Reading the interface of an 80-residue minibinder on a putative HugZ protein, one step at a time

The starting design is a small helical binder placed against the putative HugZ protein from Puniceispirillum (the sequence shown may be one domain of it). No binding was measured for any of this: the structures and the outcomes alike are computed predictions.

Target, HugZ: MDKNDSKDIDHVSIARDIDRLLACKSLIVTTALANEIPEIGTAPFINHDESLYIYSSHLSKHTRVLLETKKAHFMLCQDECDTQNIWARHRLKFTAGINEIARDDADFPLLCDKFESAFGPTMGLIRDFADFHMLRLKPVSGVLVLGFAKAFEVKGPDFEIVSHLRSA

Starting binder: HLRDQVRSLLIAMGRQFDDEGVAFNQFDPDDPEDSAWLDEVAELVADALVEGKPPGEWTSQDVIDAFIPAAAEVRRRLAQ

Folding the sequences together gives this model.
């Protein structure tokens, strides 16, 4: 997409809307093995160093499938109580690559501290649970929807606005 | 404080395991009777975890395994 399409976009306002969505506490994630119905789940997340992280138990099927596929879509969605027009609910839908942060990785305890700071004492207990996996979601590309005729192509990892999709 | 961490975890797991047929969804943490029951259950579960394994070896299944008998025991005591 050429740069002229981006000049008509209010980049400051849209960046603020993306930041608001990234301030959500949890995301919806979906992933699929070949020829199977996609798995879907929700997970608390943190945003750190141009990646999103989830900490998820092997008891959840979407966690087991994510570990195998190593890729996913995720969605951040405006709460219904904050939405005036449900048809124009703000949302960011993105593809991501997935990799696991091993427990012996130097980053693992740092990420656990960030989760505990963000989400409180339950994390202080489950950070030591052997069935949990720290998963890094590396944002690749997606779409931001802000309302009727207000959909934008966005690229990761920094959620750069690429184009207004009406013109595509 | 382990009891408080376990209590918070049981609430979280109750919402998650409803679909998997575990009896976690038989309580409402906002109901005063259920809240008091949960305090006692969390204490028994915390004790069971400490007695069973070092913390680095705990799993979600250990919590489930400890919860079921603890929940039944506390309900029996409170029904008297």
């Amino acid at each position: 997409m050429d740069k002229n399409d981006s000049k008509d976009i209010d980049h400051v306002s849209i960046a603020r809307d993306i930041d608001r969505l990234l301030a959500c506490k949890s995301l919806i994630v979906t992933t699929a093995l070949a020829n199977e119905i996609p798995e879907i789940g929700t997970a608390p997340f943190i945003n750190h160093d141009e990646s999103l992280y989830i900490y998820s138990s092997h008891l959840s099927k979407h966690t087991r499938v994510l570990l195998e596929t190593k890729k996913a879509h995720f969605m951040l969605c405006q709460d219904e109580c904050d939405t005036q027009n449900i048809w124009a609910r703000h949302r960011l839908k993105f593809t991501a690559g997935i990799n696991e942060i091993a427990r012996d990785d130097a980053d693992f305890p740092l990420l656990c501290d960030k989760f505990e700071s963000a989400f409180g004492p339950t994390m202080g207990l489950i950070r030591d649970f052997a069935d949990f996996h720290m998963l890094r979601l590396k944002p690749v590309s997606g779409v931001l929807v802000l309302g009727f005729a207000k959909a934008f192509e966005v690229k990761g990892p920094d959620f750069e606005i690429v184009s207004h999709l009406r013109s595509a | 404080h382990l009891r408080d961490q376990v209590r918070s975890l049981l609430i979280a797991m109750g919402r998650q395991f409803d679909d998997e047929g575990v009896a976690f969804n038989q309580f409402d943490p906002d109901d005063p009777e259920d809240s008091a029951w949960l305090d006692e259950v969390a204490e028994l579960v915390a004790d069971a975890l400490v007695e069973g394994k070092p913390p680095g070896e705990w799993t979600s299944q250990d919590v489930i395994d400890a919860f079921i008998p603890a929940a039944a025991e506390v309900r029996r005591r409170l029904a008297q």

The binder sat mainly on a target helix and the loop after it, running from Pro121 to Asp131, with a second patch around target Leu59 and Ser60. From the binder's first helix, Gln5 packed on Pro121 and Leu125, and its side chain hydrogen-bonded to the backbone of Pro121. Leu9 nestled among Thr122, Leu125, Ile126 and Phe129, while Gln16 hydrogen-bonded to target Ser60. On the other side, loop residue Trp58 covered Leu125 and Phe129 and shared a backbone-to-backbone hydrogen bond with Ala130. Thr59 lay on Asp131. In the third helix, Ser60 touched Leu59 and hydrogen-bonded to Asp131 through both its backbone and its side chain, and Val63 rested on Phe129. Each step below is compared with the incumbent, meaning the best design up to that point.

The predicted verdict on L9F/S60D was strongly reduced binding, so the starting design remained the incumbent. Leu9 had filled the greasy patch around Leu125 and Phe129, and Ser60 had held Asp131 with two hydrogen bonds. The model could not place either new side chain reliably, so there are no new contacts to read. One plausible factor is that S60D put a negative charge beside the target's own negative Asp131.

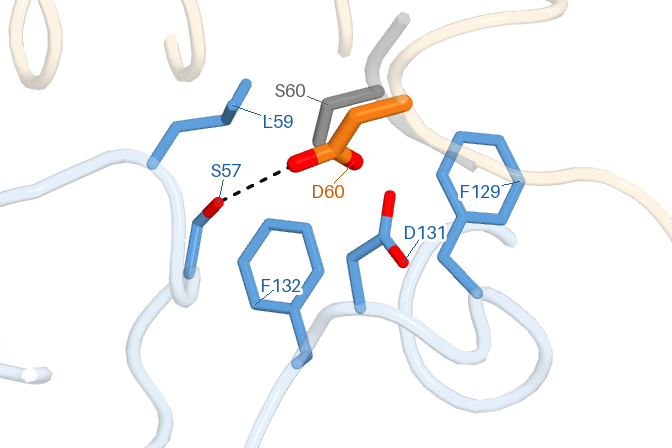
Close-up of S60D, with the old side chain gray, the new one orange, and target residues Ser57, Leu59, Phe129, Asp131 and Phe132 blue. Here and below, any dashes link polar atoms that lie close in one sampled model; the text follows the consensus of the predictions, so the two can differ.

Variant Q5L/S8L/T59L: a large predicted loss of affinity, and the incumbent stood. Gln5 had packed on Pro121 and Leu125 and bonded to the Pro121 backbone, Ser8 had only grazed Thr122, and Thr59 had lain on Asp131. None of the three leucines received a trustworthy position. T59L may have contributed, since a greasy side chain is a poor partner for a charged aspartate, but the three mutations cannot be separated here.

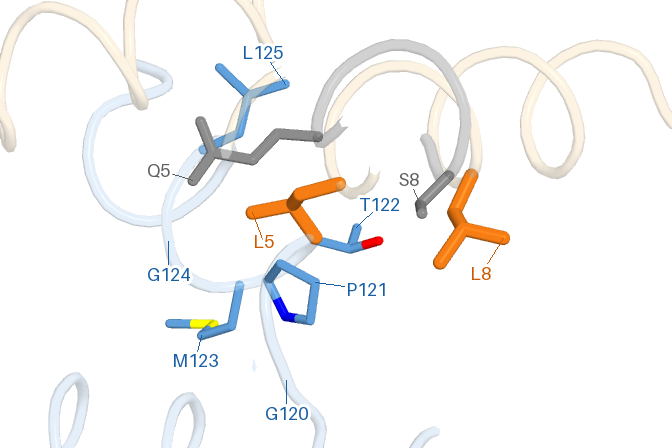
Close-up of Q5L and S8L, with the variant laid onto the earlier design's pose, near target residues Gly120, Pro121, Thr122, Met123, Gly124 and Leu125.

What was modeled next was Q5Y/V6I/F17Y, and it appeared to impair binding to the target; the incumbent was kept. Tyr5 still packed on Pro121 but lost both Leu125 and the hydrogen bond to the Pro121 backbone. Ile6 grazed Leu125 just as Val6 had. There were gains too: Tyr17 now packed on Leu59, where Phe17 had made only slight contact, and the side chain of Glu20 picked up a hydrogen bond to the backbone of Lys61. The likeliest weak point is the contact with Leu125 that the bulkier Tyr5 gave up.

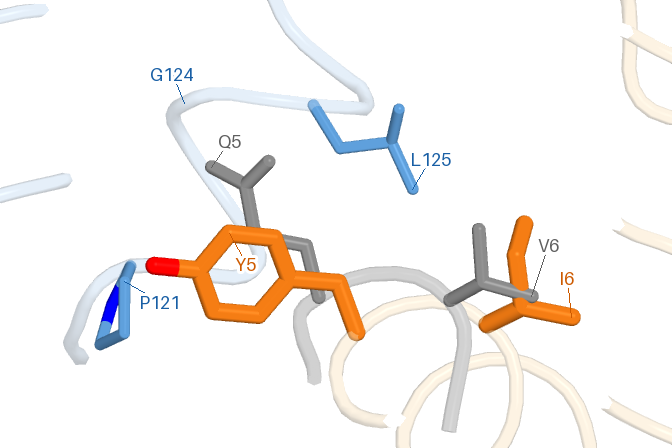
Close-up of Q5Y and V6I beside target residues Pro121, Gly124 and Leu125.

For the binder in complex with the target, the V6T/L9M variant was predicted to be an affinity-reducing change, and it was not carried forward. The contacts say little about why. Met9 packed on the same four residues as Leu9 had (Thr122, Leu125, Ile126 and Phe129), and Thr6 brushed Leu125 much as Val6 did. Threonine is more polar than valine, which may suit a spot facing a leucine less well, but that is only a guess.

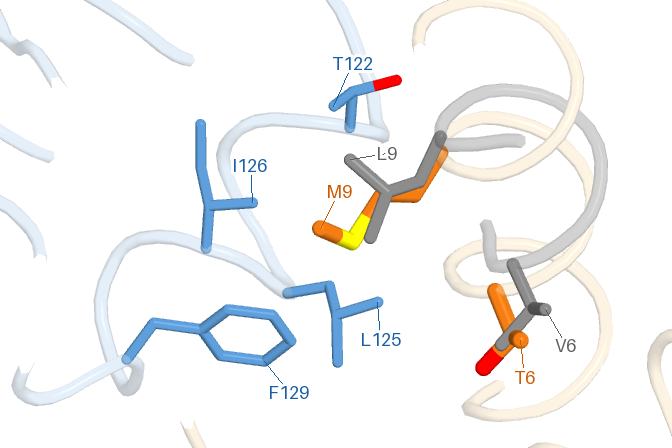
Close-up of L9M and V6T beside target residues Thr122, Leu125, Ile126 and Phe129.

Once E20K/P55A/V63N was introduced, the binder became a weaker binder by prediction, leaving the incumbent in place. Glu20, late in the first helix, had no lasting contact at this stage, and Pro55, in the loop before the third helix, only skimmed Asp128. Val63 was the one with a real job, resting on Phe129. The new side chains could not be placed with confidence. A reasonable inference is that polar asparagine is a poor match for the aromatic Phe129.

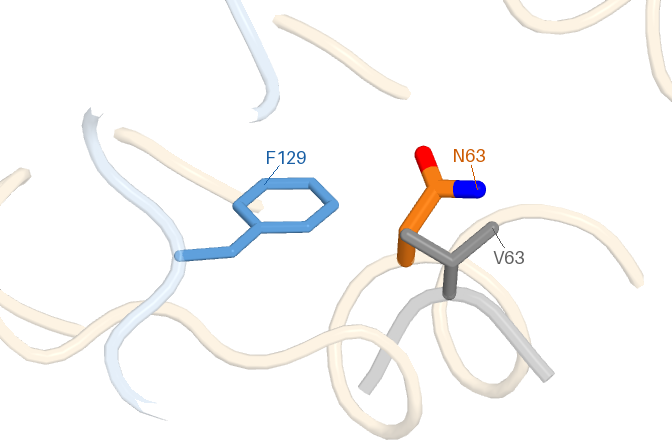
Close-up of V63N beside target residue Phe129.

The predicted verdict on S8K/E20Q/I64T was strongly reduced binding, and again the incumbent held. All three sites looked minor beforehand: Ser8 grazed Thr122, Ile64 in the third helix grazed Leu59, and Glu20 touched nothing steadily. The variant's interface was too uncertain to interpret. Swapping greasy isoleucine for the more polar threonine near Leu59 may have hurt, though the old contacts alone would not have suggested so large a drop.

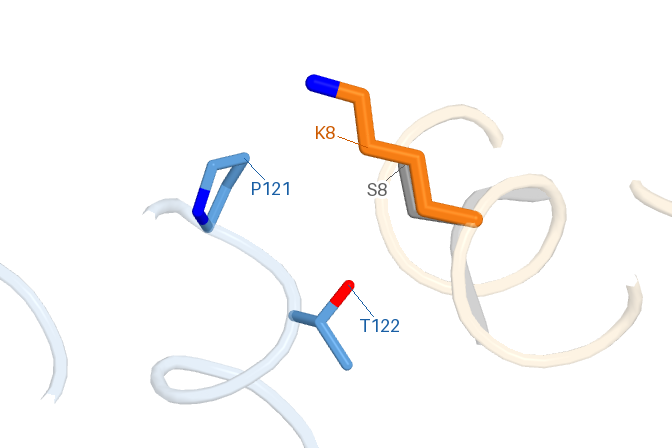
Close-up of S8K beside target residues Pro121 and Thr122.

Variant V6F/W58R: a predicted gain in affinity, and both mutations were carried forward in a new incumbent. Phe6 now packed firmly on Leu125, which Val6 had only brushed. Arg58 gave up Trp58's contact with Leu125 but stayed on Phe129 and kept the backbone-to-backbone hydrogen bond with Ala130. Nearby, Pro55 settled onto Asp128. The larger, aromatic Phe6 probably offered Leu125 more greasy surface, though the pair was only tested together.

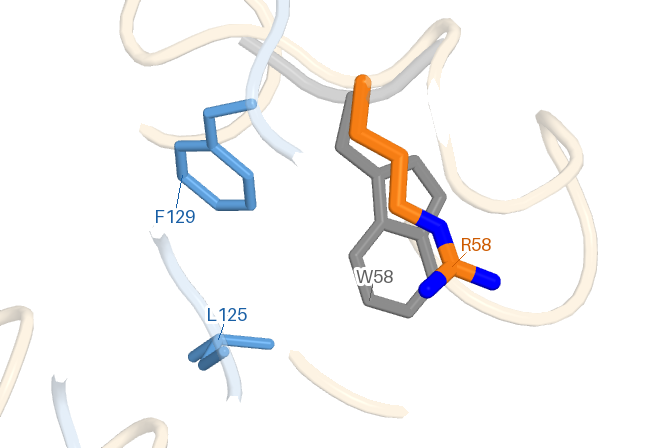
Close-up of W58R beside target residues Leu125 and Phe129.

What was modeled in this case was Q5L/G14A/F24L, and it appeared to enhance binding to the target, so all three mutations joined the incumbent. Gln5 had been packing on Pro121 alone while hydrogen-bonding to its backbone. Leu5 lost that bond but covered both Pro121 and Leu125. Positions 14 and 24 touched the target neither before nor after. Elsewhere, Phe17 gained Ser57 and Leu9 let go of Ile126. Leucine's greasy side chain plausibly suits the Pro121 and Leu125 surface, but the mutations at 14 and 24 may have helped in ways the contacts don't show.

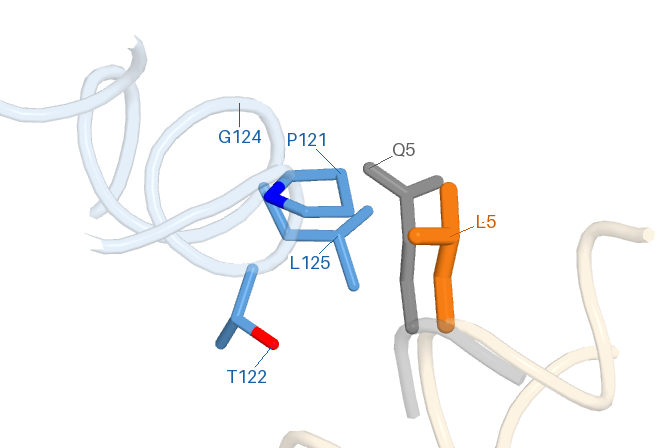
Close-up of Q5L beside target residues Pro121, Thr122, Gly124 and Leu125.

For the binder in complex with the target, the E20D/V63A variant was predicted to be an affinity-reducing change, and the incumbent stayed as it was. Asp20 looked fine on paper: it kept Glu20's packing on target Ser60 and added a hydrogen bond to it. Ala63, however, had no steady contact at all where Val63 had rested on Phe129, and Phe17 lost Ser57. The probable cost lies in alanine being too small to fill valine's place.

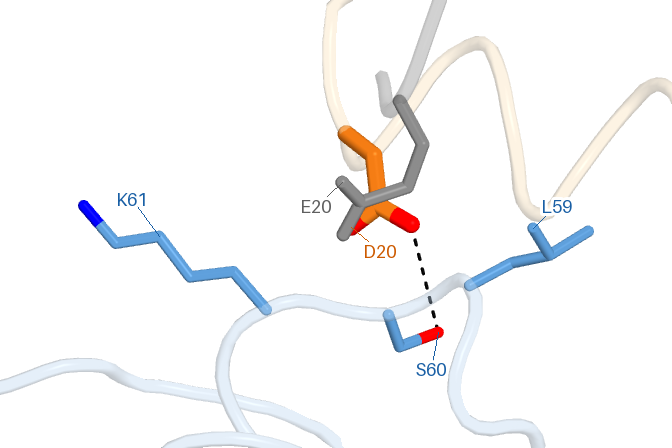
Close-up of E20D beside target residues Leu59, Ser60 and Lys61.

Once L2Q/F6R/S60P was introduced, the binder became a much weaker binder by prediction, and nothing was carried forward. Leu2 had only skimmed Leu125, but Phe6 packed on it, and Ser60 supplied contact with Leu59 plus the backbone and side-chain hydrogen bonds to Asp131. No dependable placement came back for the replacements. Proline lacks serine's hydroxyl, so the side-chain bond to Asp131 could not have been kept. That may be part of the loss, with F6R another candidate.

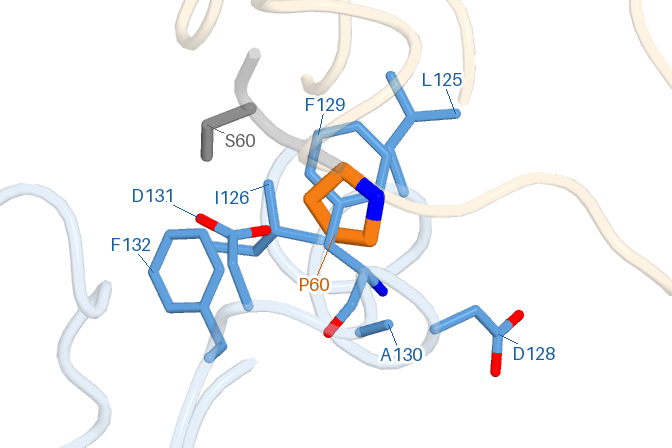
Close-up of S60P, with the variant laid onto the earlier design's pose, near target residues Leu125, Ile126, Asp128, Phe129, Ala130, Asp131 and Phe132.

The predicted verdict on S8W/L9H/E20D was strongly reduced binding, and the incumbent was retained. This interface could be read. Trp8, despite its size, only grazed Thr122, as Ser8 had. His9 stayed on Phe129 and reached Ile126 and Phe132, but left Thr122 and Leu125. Asp20 moved from Ser60 to Lys61, packing on it and hydrogen-bonding to its backbone, while Phe17 gained Ser60. So contacts were traded rather than simply lost; a likely problem is the more polar histidine in a greasy pocket.

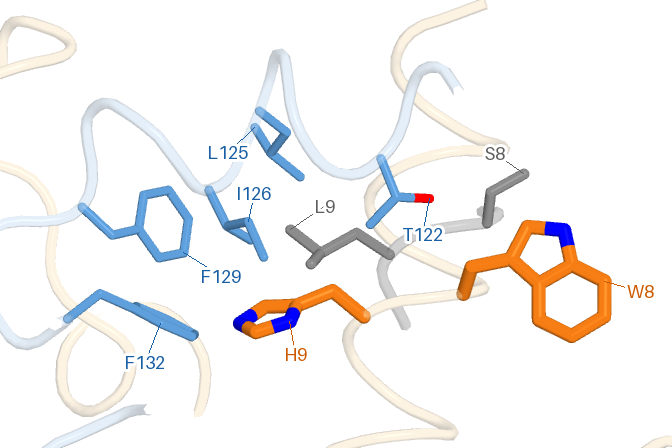
Close-up of L9H and S8W beside target residues Thr122, Leu125, Ile126, Phe129 and Phe132.

Variant V22I/E51A: predicted affinity parity, with the incumbent left unchanged. Val22, in the loop after the first helix, had no steady contact, whereas Ile22 packed on Leu59. Position 51, in the second helix, was away from the target before and after. The slightly larger isoleucine seemingly reached a little further, yet the extra contact brought no clear predicted benefit.

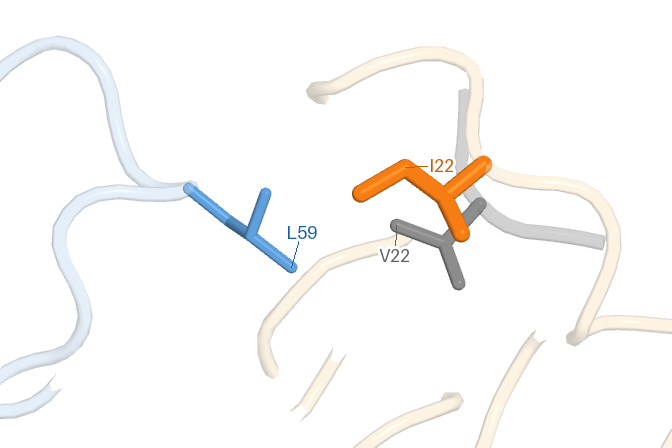
Close-up of V22I beside target residue Leu59.

What was modeled next was F17I/L49I/S60D, and it appeared to impair binding to the target severely; the incumbent survived. Phe17 had packed on Ser57 and Leu59, Leu49 had just skimmed Phe129, and Ser60 still had its paired hydrogen bonds to Asp131. The new side chains had no reliable position. As in the first step, S60D would bring two negative charges together, a plausible contributor, but F17I also removed an aromatic ring from the Leu59 patch.

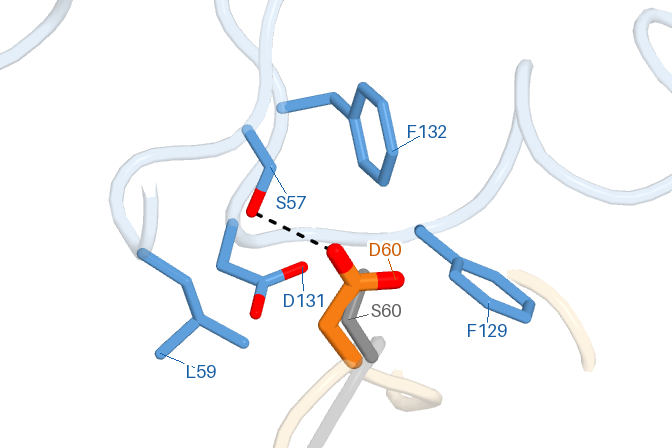
Close-up of S60D beside target residues Ser57, Leu59, Phe129, Asp131 and Phe132.

For the binder in complex with the target, the F17E/P55H/R58N variant was predicted to be a strongly affinity-reducing change, so it was dropped. It altered three working contacts at once: Phe17 on Ser57 and Leu59, Pro55 on Asp128, and Arg58 on Phe129, with its backbone bond to Ala130. The resulting pose was too unsure to describe. Placing a charged glutamate against Leu59 is a plausible culprit, though not one this step can isolate.

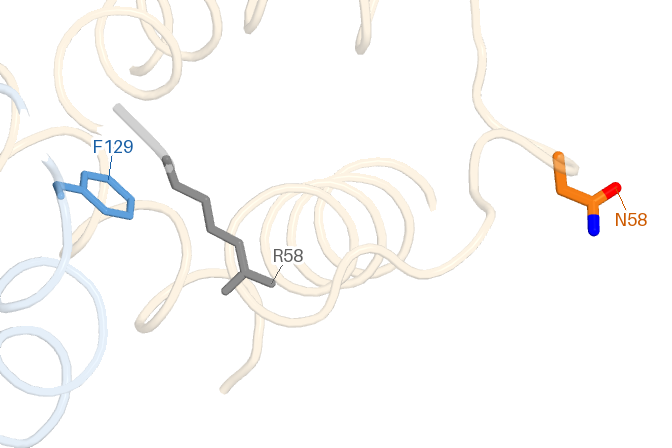
Close-up of R58N, with the variant laid onto the earlier design's pose, near target residue Phe129.

Once P55K/V63A/I64T was introduced, the binder became a much weaker binder by prediction, and the incumbent continued. Lys55 might have been expected to pair with the negative Asp128 that Pro55 packed on, but the model gave no firm placement to support that. Val63 had again been resting on Phe129, and Ile64 had been brushing Leu59. The loss of greasy bulk at 63 and 64 is the simplest explanation, offered tentatively.

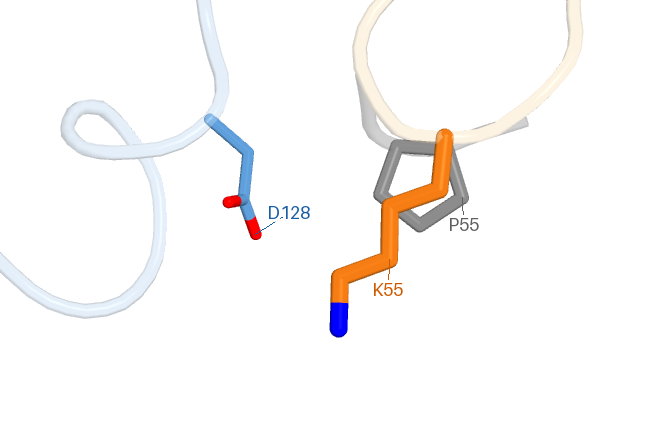
Close-up of P55K beside target residue Asp128.

The predicted verdict on H1S/D18A/N25D was improved binding, and all three mutations entered the incumbent. None of these positions, at the binder's start, late in its first helix and in the following loop, had a steady contact with the target before or after. The contacts therefore don't explain the gain. An effect on the binder's own fold is possible, but nothing here demonstrates it.

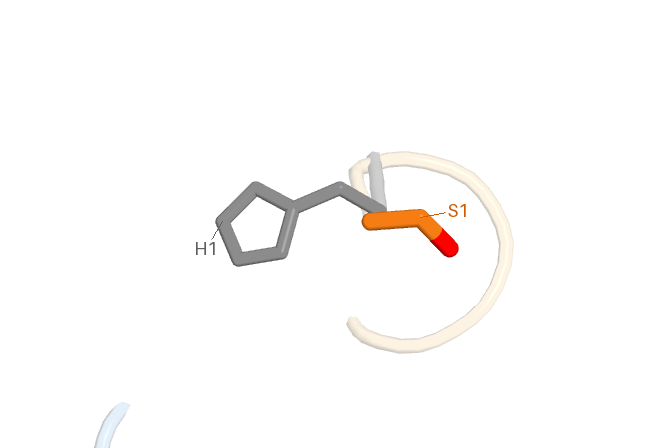
Close-up of H1S, where no target residue is close enough to be drawn.

Variant L5M/F6L: a large predicted loss of affinity, and the incumbent was unchanged. Met5 kept Leu125 but lost Pro121, and Leu6 still packed on Leu125. The bigger shift was next door, where Leu9 lost its packing on Thr122, Leu125 and Phe129. Leucine is smaller than phenylalanine and has no ring, so F6L may have left this patch less well filled, but L5M came with it.

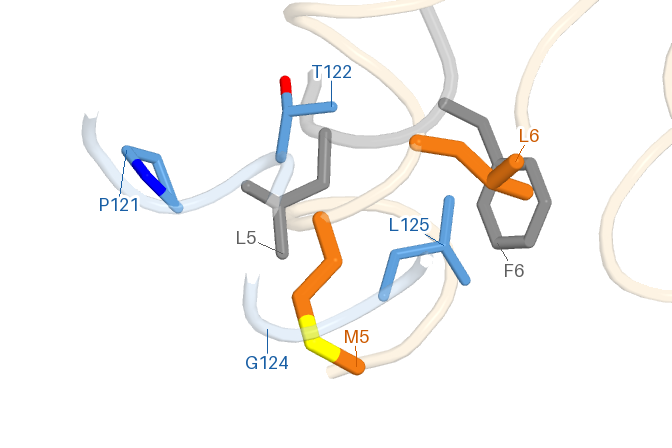
Close-up of L5M and F6L beside target residues Pro121, Thr122, Gly124 and Leu125.

That left the H1S/D18A/N25D design as the overall best, also carrying V6F/W58R and Q5L/G14A/F24L. It was predicted to bind far better than the starting design, with a confidently modeled interface.

Final binder: SLRDLFRSLLIAMARQFADEGVALDQFDPDDPEDSAWLDEVAELVADALVEGKPPGERTSQDVIDAFIPAAAEVRRRLAQ

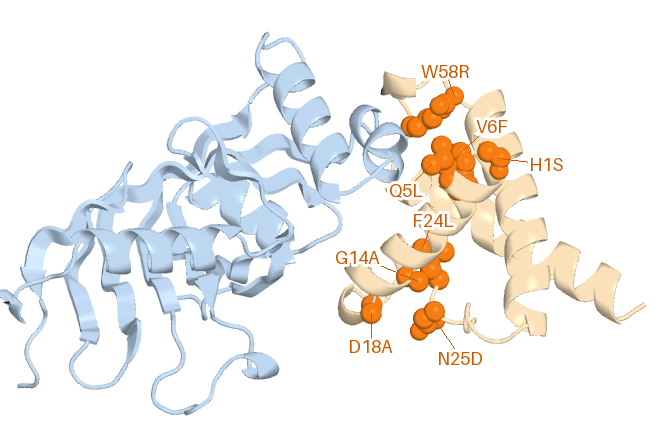
The whole final complex, with the target pale blue, the binder pale orange, and the side chains that differ from the start shown as orange spheres.

As for what this target wants, the predictions favor a greasy first-helix face against Pro121, Thr122, Leu125 and Phe129: leucine at 5, phenylalanine at 6 and leucine at 9. Position 5 did best when it covered both Pro121 and Leu125, even without glutamine's hydrogen bond. Phenylalanine, methionine and histidine at 9 all appeared in losing variants, so that site seems demanding. Phenylalanine at 17 suits Ser57 and Leu59, and tyrosine, isoleucine and glutamate there all came with losses. Glu20 ended up packing on Leu59 and Ser60, with its side chain hydrogen-bonded to the backbone of Lys61.

On the other side, the predictions favor keeping Ser60 for its two hydrogen bonds to Asp131, Val63 for Phe129, Pro55 for Asp128 and Thr59 for Asp131. Arginine worked at 58, on Phe129, as part of an improved pair. Best avoided are a negative charge or proline at 60, alanine or asparagine at 63, and polar or charged residues at 6 and 9. Every step changed at least two positions, so these are leanings rather than isolated effects. The gain from positions 1, 18 and 25 is also a reminder that contacts alone don't account for everything the model predicts.